Client: What surface of the target does this binder cover?

Consultant: A mostly helical patch on a periplasmic protein from Planctomycetota, with aromatic side chains toward one end and charged ones toward the other. Every structure and binding effect here comes from computation, not experiment.

Client: The target's sequence is: MPLFDATLAERVGSAIQTNPYLSGRTLRFEAHEGRITLNGVVASYFQKQMAQEVLKRVEGVEQIENQLEVSWC

The starting design, a 74-residue minibinder, is: SKSFAELDREFLRLMERSYPYMLEYYGGSEREVLAVFRFFYDGFRAHEGRARERVLADFTQFVAMARARVEAAR

Backbone model:
């Protein structure tokens, strides 16, 4: 996978899975050279912003496009 | 049940009270603080009734988390 930064993708995936505010949610992301695009559905604006906060602390993340949708159910 | 005007005042007061902690949380970046405030307020204005209360509660939760992080780092 020489054209793909697998370590960035692993770090992002791990950050999502281990965060107590985001675990149990089906979030999708795409990583392109330090740009992360987030998609999926979250239950609150807190979770949407927490996804942003969590990912921007991951080494190698330079920009986040947060396209998560909020749906209270 | 609270009116929009009551909830709007609570939102504004929370922004004002939280600003020093939020500024510290973002390392002195007023631009980042205002961007987060705008994010939550845009969500607040996009809804009505109980959903609007939920956005205010979500913002309150975020401010509480930020304050706890700042206090833990001191």
């Amino acid at each position: 996978m020489p054209l793909f930064d697998a370590t960035l993708a692993e770090r992002v995936g791990s950050a999502i899975q281990t965060n107590p505010y985001l675990s149990g949610r089906t979030l999708r992301f795409e990583a392109h050279e330090g740009r992360i695009t987030l998609n999926g559905v979250v239950a609150s604006y807190f979770q949407k912003q927490m996804a942003q906060e969590v990912l921007k602390r991951v080494e190698g993340v330079e920009q986040i496009e947060n396209q998560l949708e909020v749906s209270w159910c | 049940s609270k009116s929009f005007a009551e909830l709007d005042r609570e939102f504004l007061r929370l922004m004002e009270r939280s600003y020093p902690y939020m500024l510290e949380y973002y390392g002195g970046s007023e631009r980042e603080v205002l961007a987060v405030f705008r994010f939550f307020y845009d969500g607040f204005r996009a809804h009505e009734g109980r959903a609007r209360e939920r956005v205010l509660a979500d913002f309150t939760q975020f401010v509480a988390m930020a304050r706890a992080r700042v206090e833990a780092a001191r």

In the first trial, is F39L/F40R neutral for binding?

Consultant: No, it is predicted to be very detrimental. On binder helix 2, Phe39 and Phe40 both rest against target Tyr45 and Gln49, and Phe39 also reaches Lys48. The variant cannot be placed reliably, so its contacts are unknown and neither mutation can be singled out.

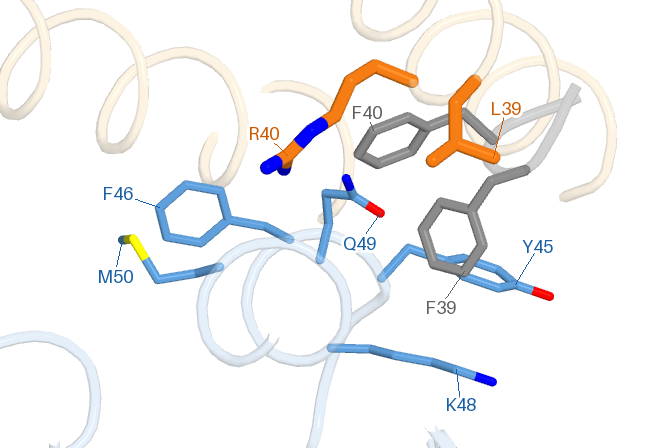
F39L/F40R near target Tyr45, Phe46, Lys48, Gln49 and Met50, with old side chains gray, new ones orange and target residues blue. Each close-up shows one of several predicted models, with close polar atoms joined by dashes; the text counts only contacts that most of the models share.

Client: Explain what V36S/F62I does to binding.

Consultant: It greatly impairs predicted binding. Binder Val36 only grazes target Gln49, whereas Phe62, on binder helix 3, spans target Phe46, Gln49, Met50 and Glu53. No dependable complex emerges; losing that broad ring is a plausible cause, though serine may contribute.

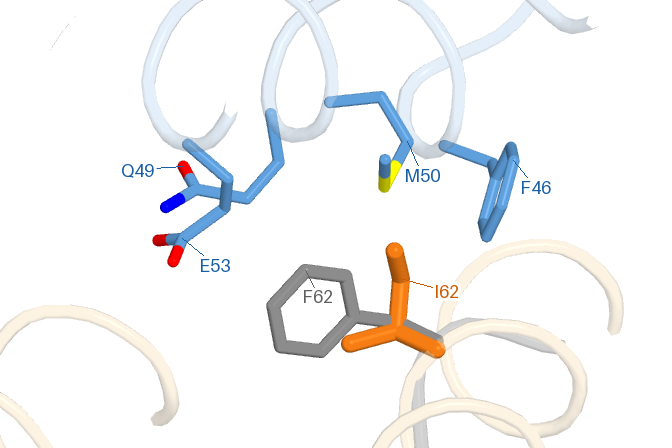
F62I, overlaid on the earlier pose, near target Phe46, Gln49, Met50 and Glu53.

Client: Does F40I/R54Y weaken or strengthen the grip?

Consultant: It weakens the modelled grip sharply. The binder gives up Phe40's ring against target Tyr45 and Gln49, and Arg54's long chain against target Trp72. Where the replacements would sit is uncertain.

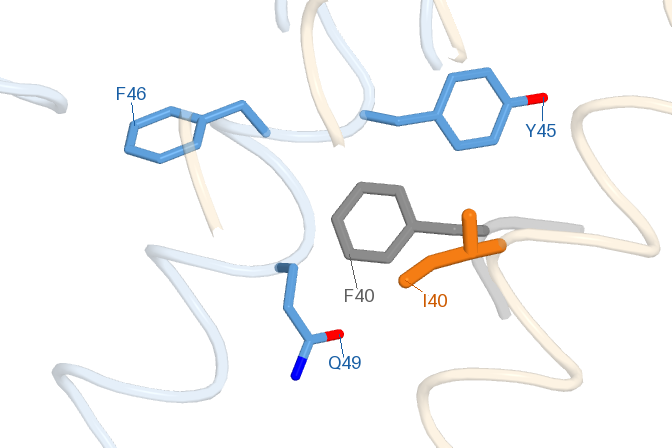
F40I, overlaid on the earlier pose, near target Tyr45, Phe46 and Gln49.

Client: Is E32W/F62E likely to strengthen binding?

Consultant: No, much weaker binding is expected. Tryptophan cannot keep binder Glu32's salt bridge to target Lys56, and replacing binder Phe62 would bring a charge beside the target's nonpolar Phe46 and Met50. Either could explain why the variant finds no convincing fit.

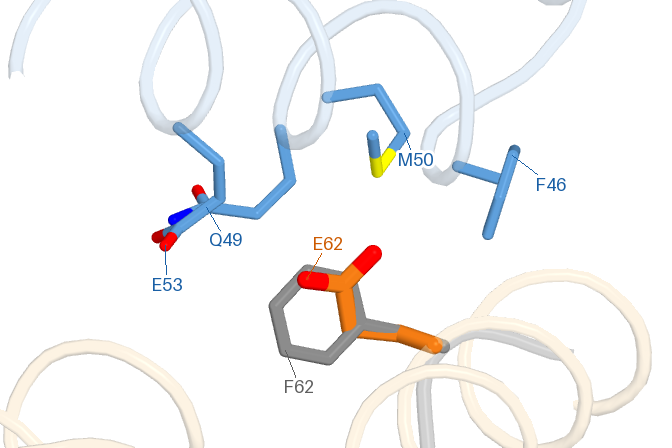
F62E, overlaid on the earlier pose, near target Phe46, Gln49, Met50 and Glu53.

Client: Does D58M/R69E improve binding?

Consultant: No, predicted binding is far worse. Binder Asp58 lies against target Ser44, Tyr45 and Phe46 and hydrogen-bonds to Tyr45's backbone, a job methionine suits poorly. That loss may outweigh any relief of repulsion between binder Arg69 and target Arg57, but the new arrangement is unresolved.

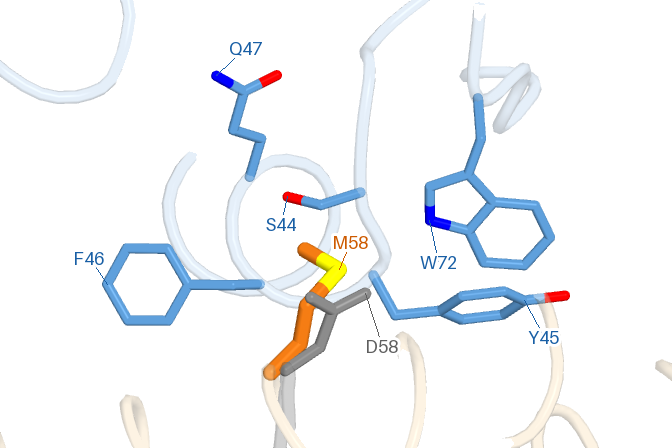
D58M, overlaid on the earlier pose, near target Ser44, Tyr45 and Phe46.

Client: Would you tag H47M as better, worse or a tie?

Consultant: Worse, by prediction. His47, in a binder loop, touches target Tyr45 and Trp72 and hydrogen-bonds to that tyrosine. Methionine offers neither a flat ring nor comparable hydrogen bonding, perhaps explaining why the binder's position becomes uncertain.

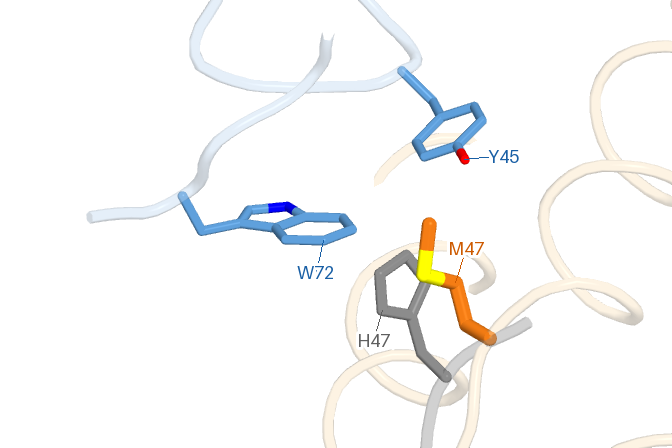
H47M near target Tyr45 and Trp72.

Client: Is D58N/Q61R a neutral change?

Consultant: No, it is computed to be highly detrimental. Asparagine keeps binder Asp58's shape but drops its charge, possibly weakening the bond to target Tyr45's backbone. Arginine adds bulk and charge where binder Gln61 meets target Phe46. With no trustworthy placement, both remain suspects.

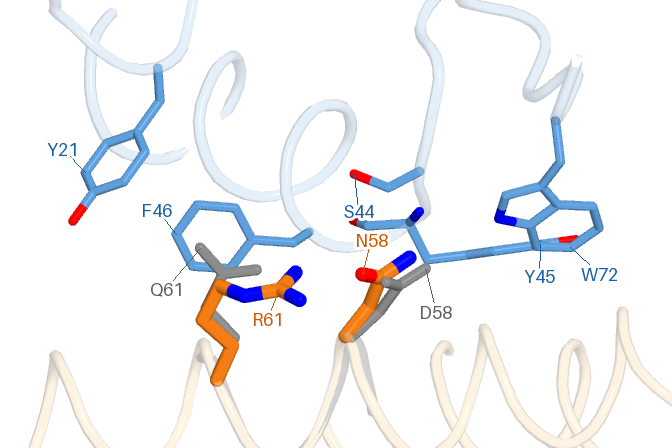
D58N/Q61R, overlaid on the earlier pose, near target Ser44, Tyr45 and Phe46.

Client: What does V55D/M65V do to binding?

Consultant: It severely impairs modelled binding. On binder helix 3, Val55 nestles against target Tyr45 and Trp72, and Met65 against target Met50. The variant's contacts are unclear, but burying aspartate is generally costly, and valine has less reach than methionine.

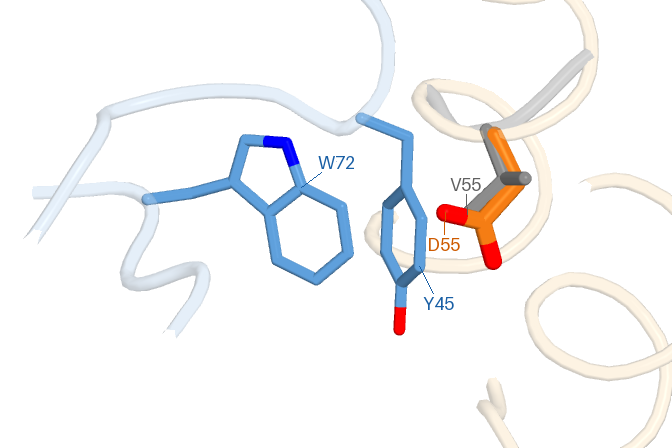
V55D, overlaid on the earlier pose, near target Tyr45 and Trp72.

Client: Would V55D/D58Y loosen or tighten the grip?

Consultant: It is predicted to loosen it greatly. Aspartate again replaces the binder's valine beside target Tyr45 and Trp72, while bulky tyrosine replaces binder Asp58, the partner of Tyr45's backbone. No clear binding mode results, and both mutations may be mismatched.

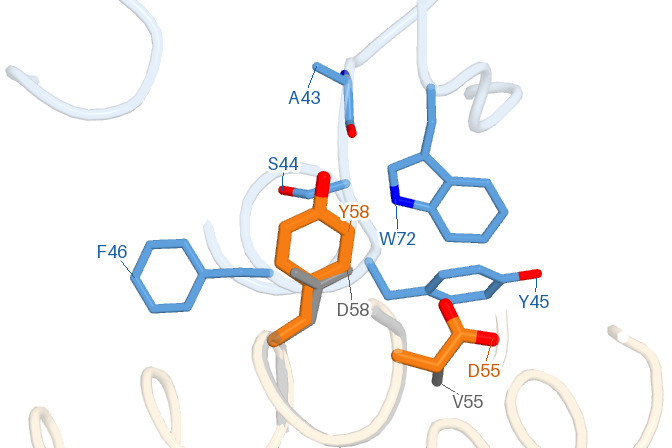
V55D/D58Y, overlaid on the earlier pose, near target Ser44, Tyr45, Phe46 and Trp72.

Client: Is H47D likely to strengthen binding?

Consultant: No, it is expected to weaken it. Aspartate can accept hydrogen bonds, yet this variant also lacks a reliable placement. Since polar and nonpolar replacements both lose ground, binder His47's ring probably matters against target Tyr45 and Trp72.

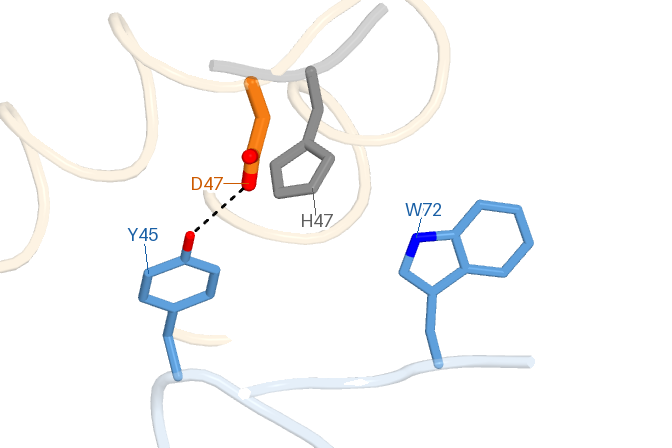
H47D near target Tyr45 and Trp72.

Client: Does F40L alone improve binding?

Consultant: No, computed binding gets far worse. Leucine is still hydrophobic, but no credible complex forms in the prediction. This trial isolates binder Phe40, suggesting that target Tyr45 and Gln49 need its size or flat aromatic face.

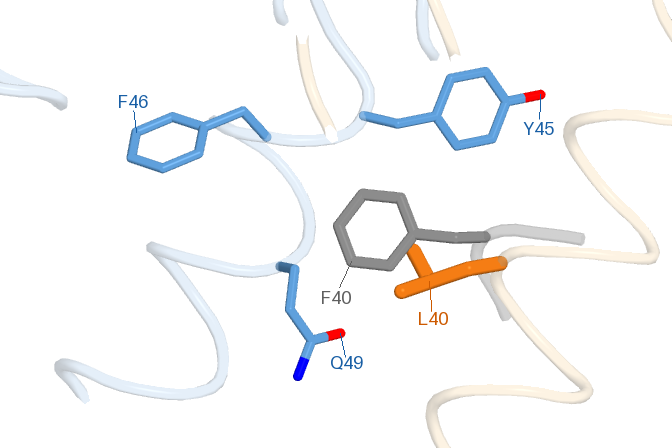
F40L, overlaid on the earlier pose, near target Tyr45, Phe46 and Gln49.

Client: Better, worse or a tie for H47F/V55Y?

Consultant: Far worse, as predicted. Both binder positions face target Tyr45 and Trp72. Phenylalanine cannot make histidine's hydrogen bond, and two larger rings may crowd the site, though their positions are uncertain. The starting design remains the current lead.

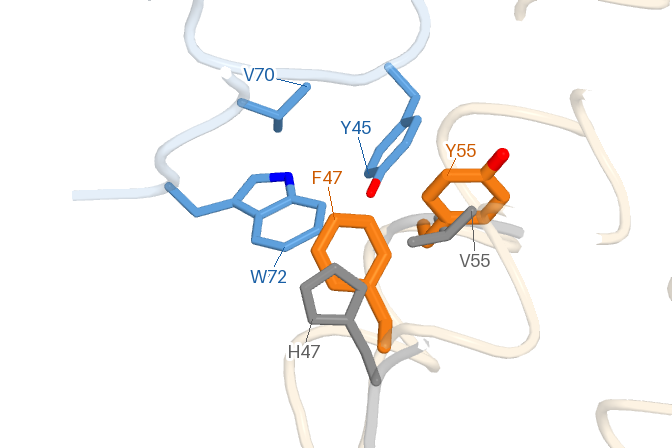
H47F/V55Y, overlaid on the earlier pose, near target Tyr45, Val70 and Trp72.

Client: Is Y26E neutral as far as binding goes?

Consultant: No, its predicted benefit is large, and it becomes the current lead. Tyr26, on binder helix 1, touches and hydrogen-bonds to target Glu53. Glutamate instead forms a salt bridge with target Lys56, despite Glu53's like charge nearby. Binder Tyr25 also settles against target Glu53 and Arg57, gaining a backbone hydrogen bond to the latter. The gain plausibly reflects both the charge pairing and this neighbor's closer fit.

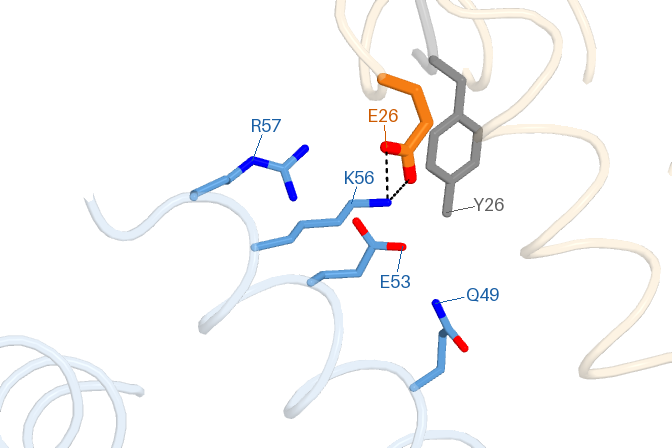
Y26E near target Gln49, Glu53, Lys56 and Arg57.

Client: Explain what adding G43A/A51R does.

Consultant: It enhances predicted binding, so both mutations join the current lead. Binder Gly43 and Ala51 hardly reach target Tyr45 and Trp72, respectively. Now Ala43's methyl meets the tyrosine and Arg51 lies against the tryptophan. Fuller coverage of these rings probably helps, though the credit cannot be divided.

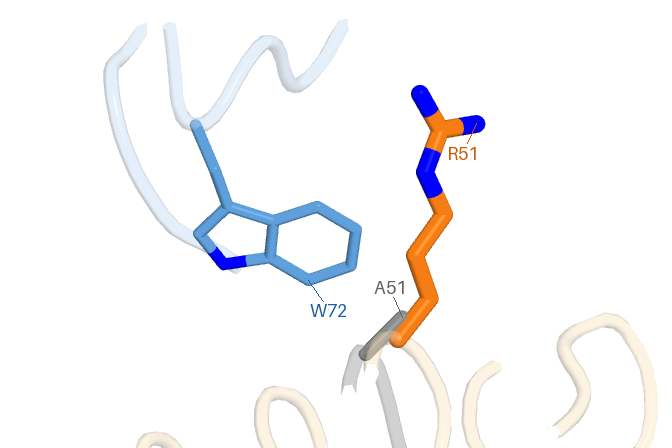
A51R near target Trp72.

Client: Does E16R/F39N weaken or strengthen the hold?

Consultant: It strengthens the modelled hold, and both mutations are carried forward. Binder position 39 trades phenylalanine's contacts with target Tyr45, Lys48 and Gln49 for asparagine's hydrogen bond to Gln49, a natural pairing of amides. Binder position 16 has no lasting target contact before or after, so contacts cannot explain any part it plays.

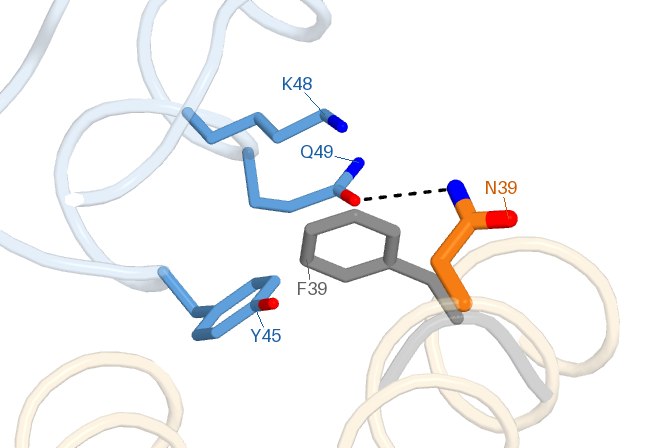
F39N near target Tyr45, Lys48 and Gln49.

Client: Is E26M/N39M likely to strengthen binding?

Consultant: No, weaker binding is expected, so the current lead stands. Binder Met26 touches target Glu53 and binder Met39 touches target Gln49, but the salt bridge to Lys56 and hydrogen bond to Gln49 disappear. Binder Tyr25 also loses the contacts it gains with Y26E. Nonpolar contact seems a poor substitute on this polar stretch.

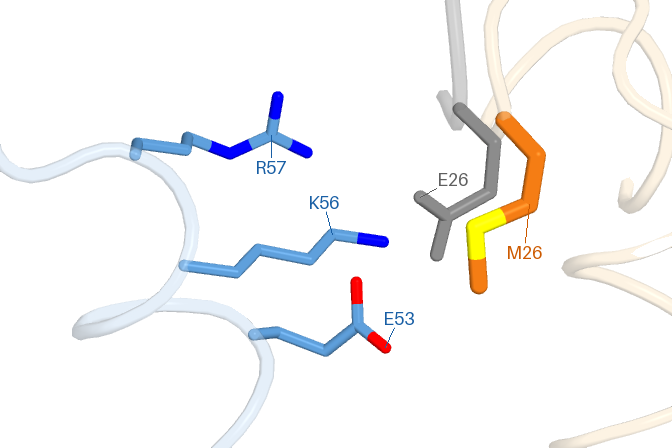
E26M near target Glu53, Lys56 and Arg57.

Client: Does V55F improve binding?

Consultant: No, it makes predicted binding much worse. Binder Phe55 still meets target Tyr45 and Trp72, but binder His47 loses contact with both, including its hydrogen bond. The larger ring apparently displaces the histidine, and a new salt bridge from binder Glu26 to target Arg57 does not compensate.

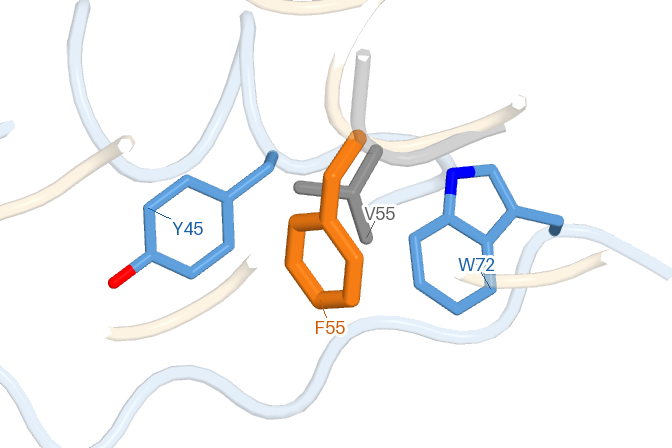
V55F near target Tyr45 and Trp72.

Client: Which design is best overall?

Consultant: The one carrying E16R/Y26E/F39N/G43A/A51R. It is predicted to bind far better than the start, with a confidently modelled interface. Its sequence is: SKSFAELDREFLRLMRRSYPYMLEYEGGSEREVLAVFRNFYDAFRAHEGRRRERVLADFTQFVAMARARVEAAR

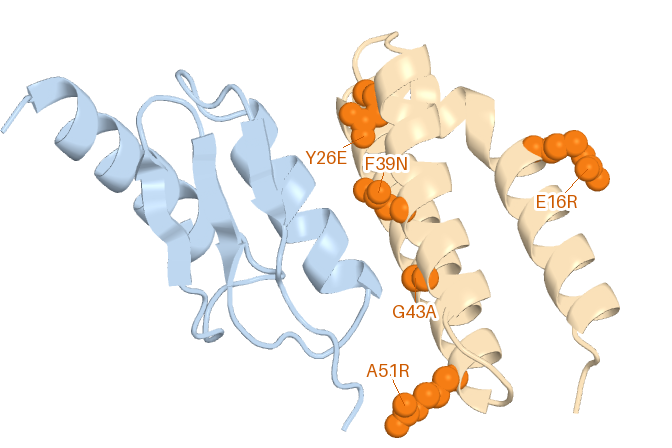
The whole final complex, with the target pale blue, the binder pale orange and side chains that differ from the start as orange spheres.

Client: What does this target want from a binder?

Consultant: The predictions favor snug coverage of target Tyr45 and Trp72 by the binder's aromatic Phe40, hydrogen-bonding His47 and compact Val55. Binder Ala43 and Arg51, tested together, extend that coverage. They also favor keeping binder Asp58 at target Tyr45's backbone, and nonpolar binder Phe62 and Met65 around target Phe46, though that evidence comes only from paired mutations.

Along the polar stretch, they favor polar partners: binder Glu26 alongside Glu32 for target Lys56, binder Tyr25 against target Glu53 and Arg57, and, less certainly, binder Asn39 for target Gln49. On the binder, they argue against removing the rings at 40, 47 or 62, adding bulk or charge at 55, and trading the polar pair at 26 and 39 for methionines.